Student: The target is the small subunit of acetolactate synthase from Planctomycetota, or possibly one domain of it. Its sequence is: MRHVLSALVMNQPGVLAHVSGMLASRAFNIDSLAVGETENPKYSRMTFVITGDGKVLDQVRKQLEKIVTIVTVSDFSGQEFVERDLMLIKVKTPPGKRSEVVELVEIFRGRIVDVSTEQLMIEISGQERKVEAFIDAVRPYGIIELVRTGRIALMRDVCVTAEAPPGT

The binder is a 64-residue minibinder that starts as: GPYVPRYRVRTLRYRQEDGDLYISIVIHNEGYNPYYYDNEDEDHYILIKIWKEDGEVKVEVKIF

Folding the sequences together gives this model.
């Protein structure tokens, strides 16, 4: 089972190396890690996708919380959230096949970002299932290479209105 | 009340390649969720391959 964890960390040298070293030393099965600055330049956010059961997830969360440069750790399990991954993928388009690939790009609401004589580079962004479905759909043509950012996620607002609570 | 999924076909395309049939289906969950602005998050993807092997029709279905 895959879980999403989000950690707010101090934006300082060595934090990524420390976190990755802790994860590697304990052999946690981390599927992806995405890191970027937040709206406050003092902090970065790390988004982890982890394979395991709830015991494994709890151990990862506890180990992260021991790191002094980690400000908070949020577990997205059982929560409503929005997630996105961004992929660039090069697909073979031999003569007679390009229009079929272009149609698939349109179905998946992707973008063609580079064109050459026998290949297209395509940008797909969205939920993991959209990205995985596109990879599967274009595999018969031949995938030259792909690269993905890994998933990022934020909690949805569970309130039925967008209005801020009174007194905030 | 509980969220009840209601699926509708958004897009269906098919193609043939070397005697194989490939079907791509995008379905949309119309279930109750008035607070999601981006409808694409309620989409699912069904990819179907149909081919012949040793005189028999074979089908593979993947759901995302």

Where does it sit?

Tutor: Its strands and loops lie against a largely helical surface of the target, which mixes hydrophobic and charged side chains. All the structures and binding outcomes we discuss are computed predictions, not measurements. Each step is compared with the best design so far, called the reference.

Student: Can you tell me whether E40W improves or worsens binding?

Tutor: It worsens predicted binding. In a binder loop, E40 rests against the target's K130 and forms a salt bridge with it. With tryptophan, the binder cannot be placed reliably. A bulky neutral ring is probably a poor substitute for the acid beside that lysine.

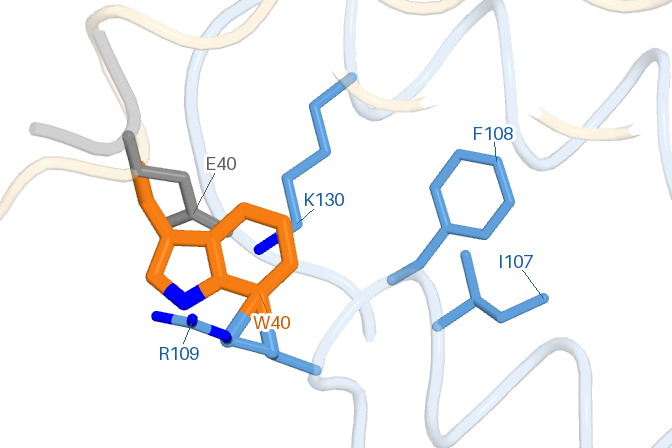
E40W near target I107, F108, R109 and K130, with the old side chain gray, the new one orange and target residues blue. These views use one predicted model apiece and draw its polar contacts as dashes; the text counts only contacts that most of the models share.

Student: Give me a call on H44Y: keep, cut, or indifferent?

Tutor: Indifferent; modelled binding is about flat, so the reference stays. H44, on the binder's third strand, touches the target's R129 and hydrogen-bonds to it. Tyrosine keeps the contact without the bond, suggesting that the bond matters little.

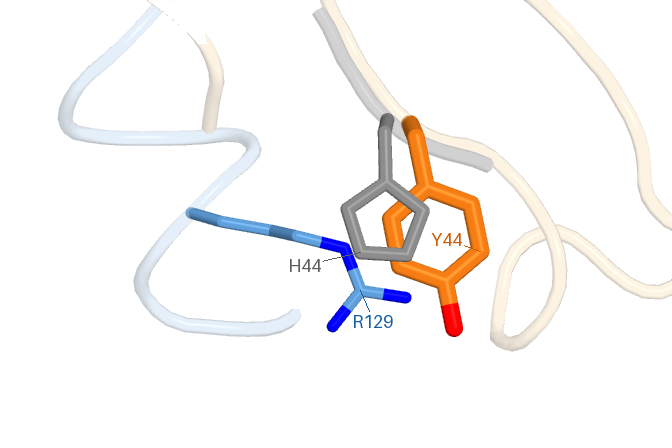
H44Y beside target R129.

Student: What do D43E and K62I together do to affinity?

Tutor: They are predicted to reduce it. The binder's loop residue D43 makes a backbone hydrogen bond to target R129, while K62, on its fourth strand, forms a salt bridge with target D136. The variant has no dependable placement. Isoleucine cannot keep that charge pair, but either mutation could be responsible.

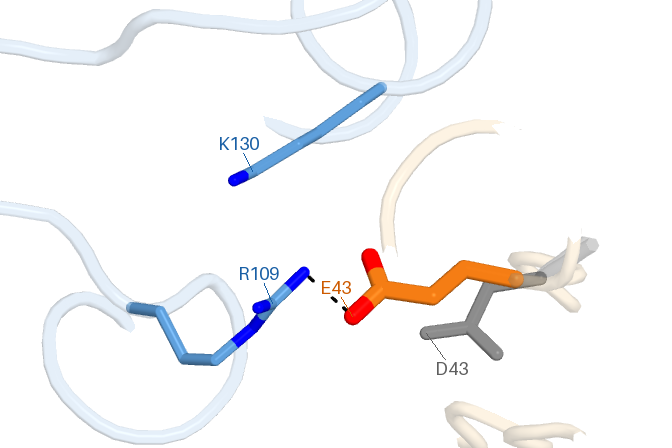
D43E near target R109 and K130.

Student: If Y45W and L47A were adopted, would they be worth keeping?

Tutor: No, computed binding declines. On the binder's third strand, Y45 lies against target F108, R129, K130 and A133, and L47 covers target A133, D136 and A137. The new arrangement is uncertain. Tryptophan may crowd its space while alanine leaves a gap.

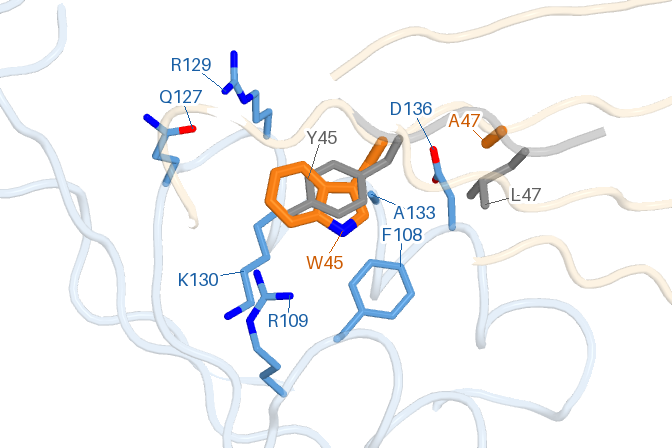
Y45W and L47A with target F108, R129, K130, A133 and D136.

Student: How would you describe the impact of E42L with F64Y?

Tutor: Strongly positive in the prediction, and this becomes the reference. The binder's terminal Y64 keeps phenylalanine's contacts with target R129, E132, A133 and D136. It adds a backbone hydrogen bond to R129 and a hydrogen bond to D136, an acid well suited to tyrosine's hydroxyl. The binder's loop residue E42 has no stable contact, and L42 only grazes R129.

The binder also shifts. Its R10 leaves the like-charged target R109, pairs with target E106 and settles against target I107, which binder T11 and R13 release. Binder L12 gains contact with target E103. Since the mutations come together, neither gets sole credit.

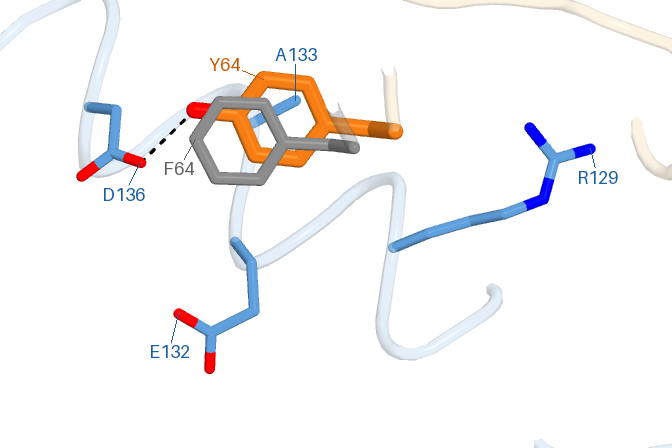
F64Y with target R129, E132, A133 and D136.

Student: Does adding L12F and P34Y leave binding unchanged?

Tutor: No, predicted binding falls sharply, with no trustworthy placement. L12, on the binder's first strand, fits against target E100, E103 and L104, whereas its loop residue P34 has no lasting contact. Phenylalanine may be too large there, though replacing proline could also disturb the loop.

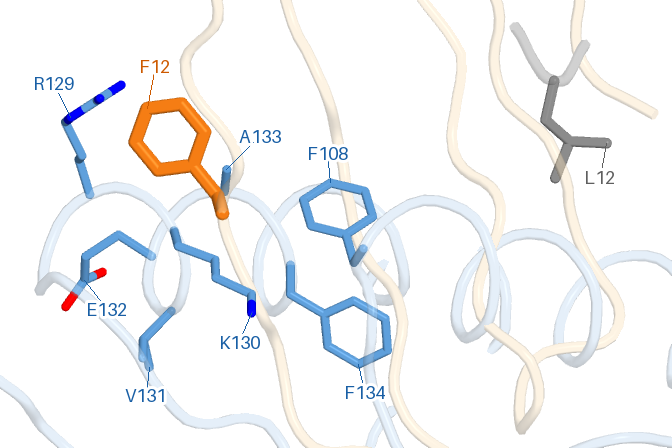
L12F laid onto the reference pose, with target F108, R129, K130 and A133 among the residues drawn.

Student: Does P2E improve or worsen binding?

Tutor: It worsens modelled binding greatly. Neither residue at this binder loop position holds a contact with the target, yet the binder shifts. Its R10 gives up target E106 and I107 and returns beside target R109, while its T11 and R13 regain I107. Local contacts do not explain why it moves.

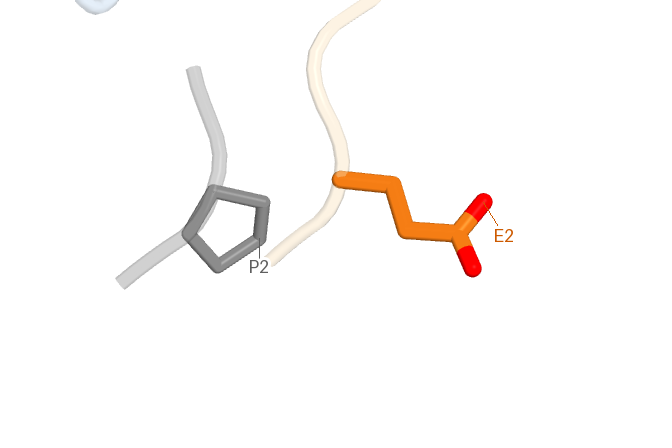
P2E with the old binder laid onto the new pose and no target residue near enough to draw.

Student: Your call on E40I: keep, cut, or indifferent?

Tutor: Cut; expected binding is far worse. Binder E40 now touches target R109 and K130, still pairing its charge with the lysine. Isoleucine leaves the complex unresolved. Both an aromatic and an aliphatic replacement lose, which suggests the negative charge matters.

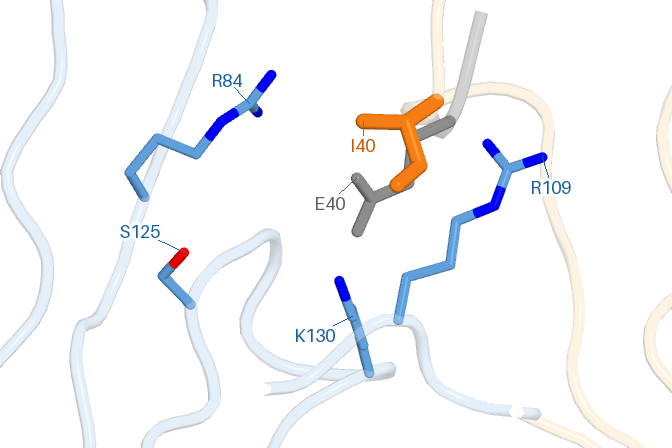
E40I with target R84, R109, S125 and K130.

Student: What does P34M do to affinity?

Tutor: It leaves predicted affinity about where it is, and is not carried forward. Neither side chain steadily engages the target. Binder Y14 loses contact with target E100, and binder H28 loses a hydrogen bond to target R109, without evident cost. This tolerance hints at L12F as the trouble in the earlier pair, although methionine is not tyrosine.

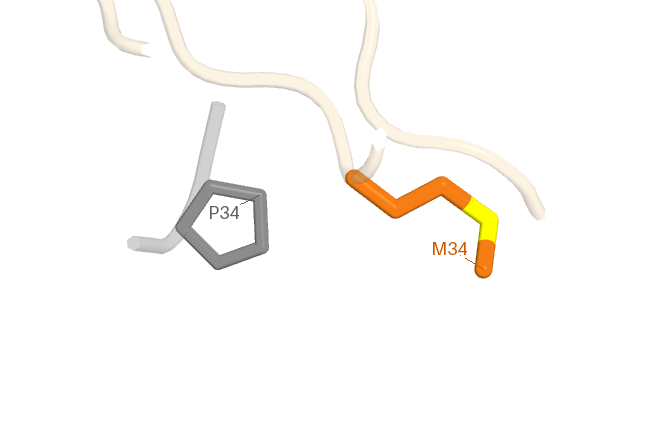
P34M with the old binder laid onto the new pose and no target residue within drawing range.

Student: Would H44I be worth keeping?

Tutor: Not especially; computed binding barely changes. In this reference, binder H44 only brushes target R129, and so does isoleucine, while binder E40 loses its packing against target K130. As with tyrosine, the position seems to ask little of its side chain.

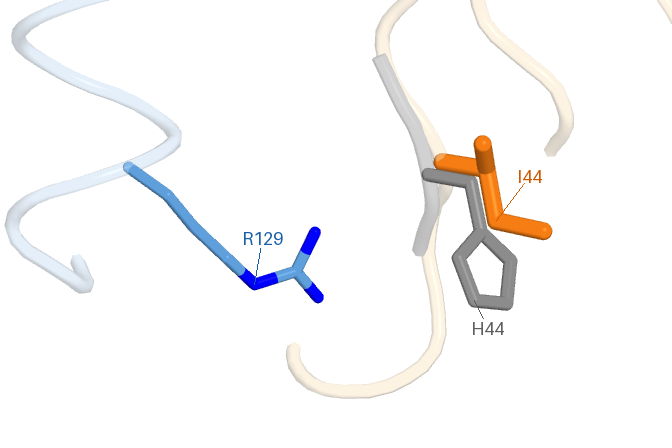
H44I beside target R129.

Student: How would you describe the impact of V26I with Y45H?

Tutor: Very negative, by prediction. V26, on the binder's second strand, meets the hydrophobic target residues I107 and F108, and binder Y45 meets target F108, K130 and A133. No reliable complex emerges. Both mutations alter the fit around F108, one adding bulk and the other shrinking a ring, so their effects cannot be separated.

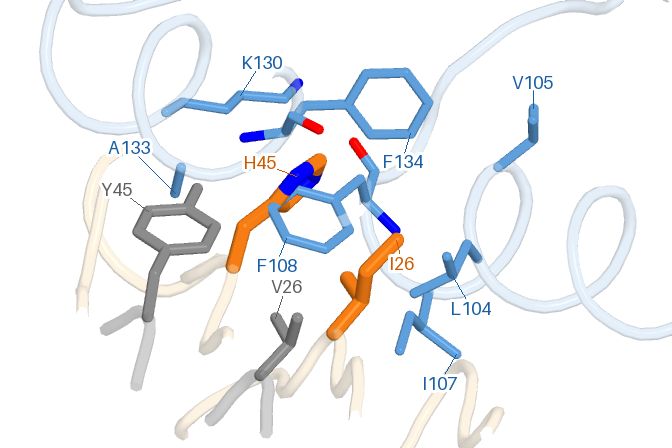
Y45H and V26I laid onto the reference pose, with target L104, I107, F108, K130 and A133.

Student: Does Y45N alone leave binding unchanged?

Tutor: No, modelled binding drops steeply, and the binder's position becomes uncertain. This step isolates binder Y45. Small, polar asparagine probably cannot replace the broad ring lying against target F108, K130 and A133.

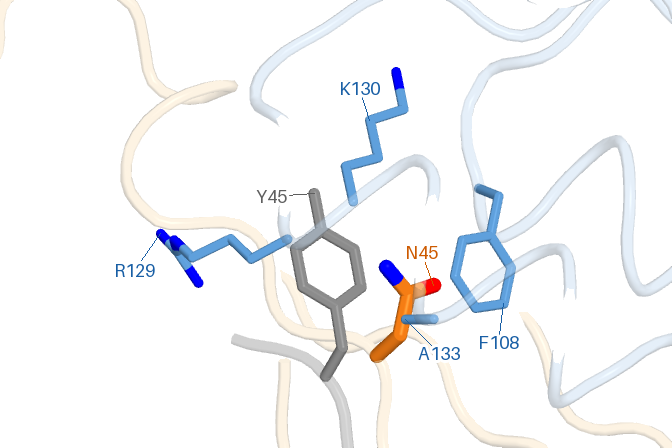
Y45N laid onto the reference pose, with target F108, R129, K130 and A133.

Student: Can you tell me whether Y22L with Y45D improves or worsens binding?

Tutor: The pair is predicted to worsen it greatly. Y22, on the binder's second strand, rests on target P140, and binder Y45 covers the patch around target F108. The new contacts cannot be trusted. Putting a charge against that hydrophobic surface is plausibly costly, though losing the ring on proline may contribute.

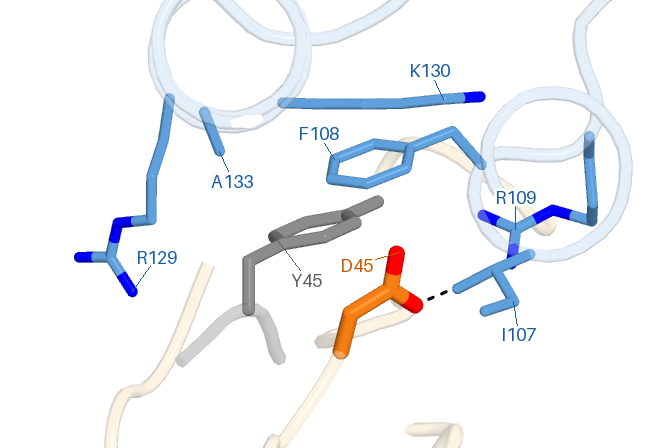
Y45D with target F108, R129, K130 and A133 among the residues drawn.

Student: Give me a call on Q16D: keep, cut, or indifferent?

Tutor: Keep; predicted binding improves, making this the reference. Q16, on the binder's first strand, touches target P140 and hydrogen-bonds to its backbone. Aspartate keeps only the touch. Elsewhere, binder Y14 moves from target E100 to L104, and binder Y45 gains target R129. Salt bridges from binder R10 to target E106 and binder D43 to target R109 disappear. The shorter side chain may let the tyrosines settle better, but the contacts give no clear cause.

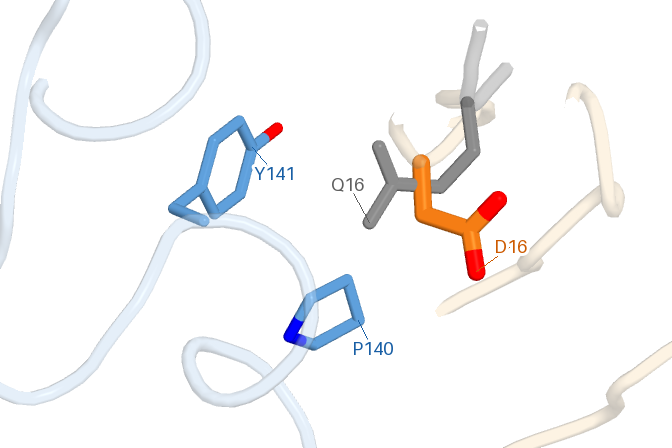
Q16D beside target P140 and Y141.

Student: What does R10L do to affinity?

Tutor: It leaves expected affinity much the same, so arginine stays. R10, on the binder's first strand, now simply leans on target I107. Leucine does too, presumably offering the same kind of nonpolar surface as arginine's stem.

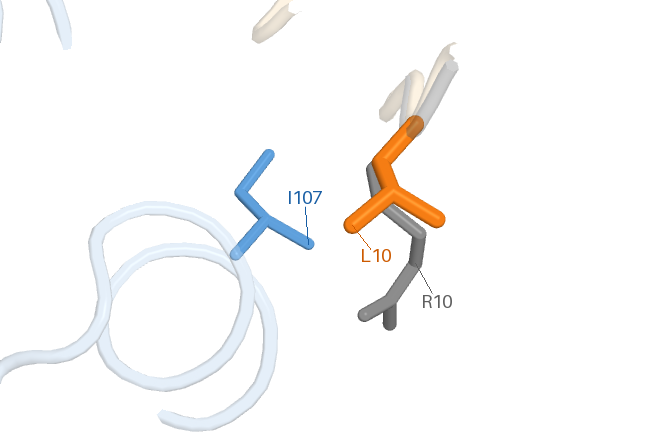
R10L beside target I107.

Student: If S24E were adopted, would it be worth keeping?

Tutor: No, computed binding declines a great deal. S24, on the binder's second strand, lightly touches target L104, F108 and A137. Glutamate presses against A137. Binder Y14 loses L104 and its hydrogen bond to the A137 backbone, and binder D16 leaves target P140. New contacts from binder R8 to target I107 and binder V26 to L104 do not compensate. A long, charged side chain probably fits badly in this hydrophobic space.

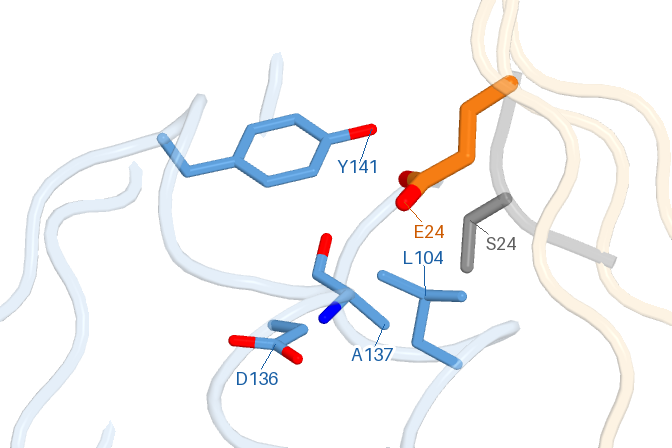
S24E with the old binder laid onto the new pose, near target L104, D136, A137 and Y141.

Student: How would you describe the impact of S24P?

Tutor: Negligible, according to the prediction, so serine stays. Proline sits against target L104, while binder Y35 loses target P165 and binder L47 loses target A137. Proline often disrupts strands, but being compact and uncharged may make it acceptable here.

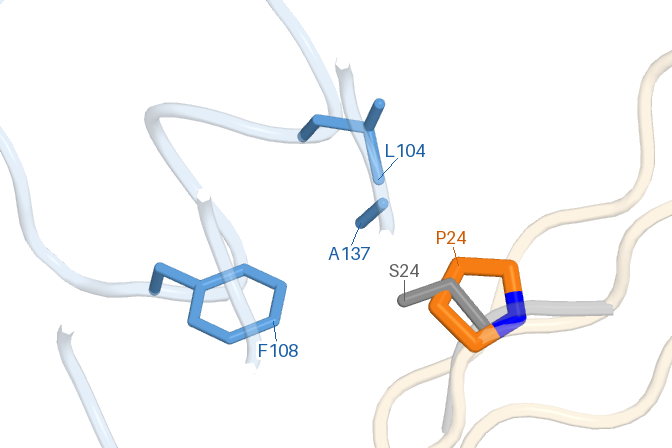
S24P with target L104, F108 and A137.

Student: Which design is best overall?

Tutor: The one carrying E42L, F64Y and Q16D, predicted to bind far better than the start. Its sequence is: GPYVPRYRVRTLRYRDEDGDLYISIVIHNEGYNPYYYDNEDLDHYILIKIWKEDGEVKVEVKIY

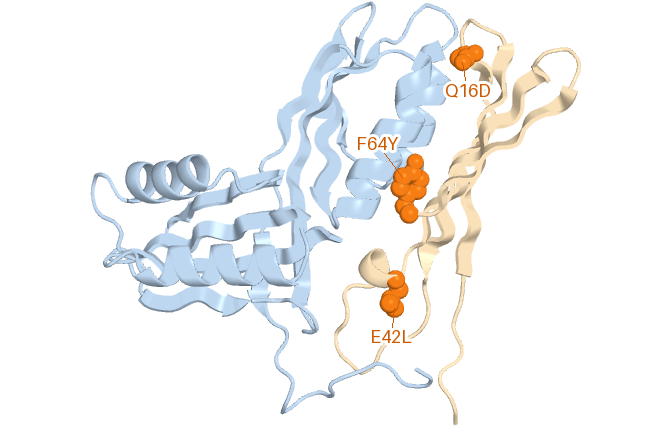
The whole final complex, with the target pale blue, the binder pale orange and side chains that differ from the start as orange spheres.

Student: So what does this target want from a binder?

Tutor: The predictions favor close hydrophobic packing bordered by matching charges. The clearest evidence is for tyrosine at binder position 45, against target F108 and A133, and glutamate at 40, beside target R109 and K130. Binder position 24 seems to need something compact and uncharged.

Binder L12, V26 and L47 supply aliphatic packing along the target's helices, Y22 covers target P140, and K62 pairs with target D136, though these are changed only in paired mutations. The favored binder also has aspartate at 16, and L42 together with Y64, which hydrogen-bonds to D136. In the modelled complex, binder Y14 covers target L104, P140 and Y141, and binder D41 pairs with target R84 and R156, but no step tests them.

Binder positions 10 and 44 tolerate the replacements tried. The predictions argue against hydrophobic residues at 40, small polar ones at 45 and glutamate at 24, and also against glutamate at 2, even though it makes no steady contact with the target.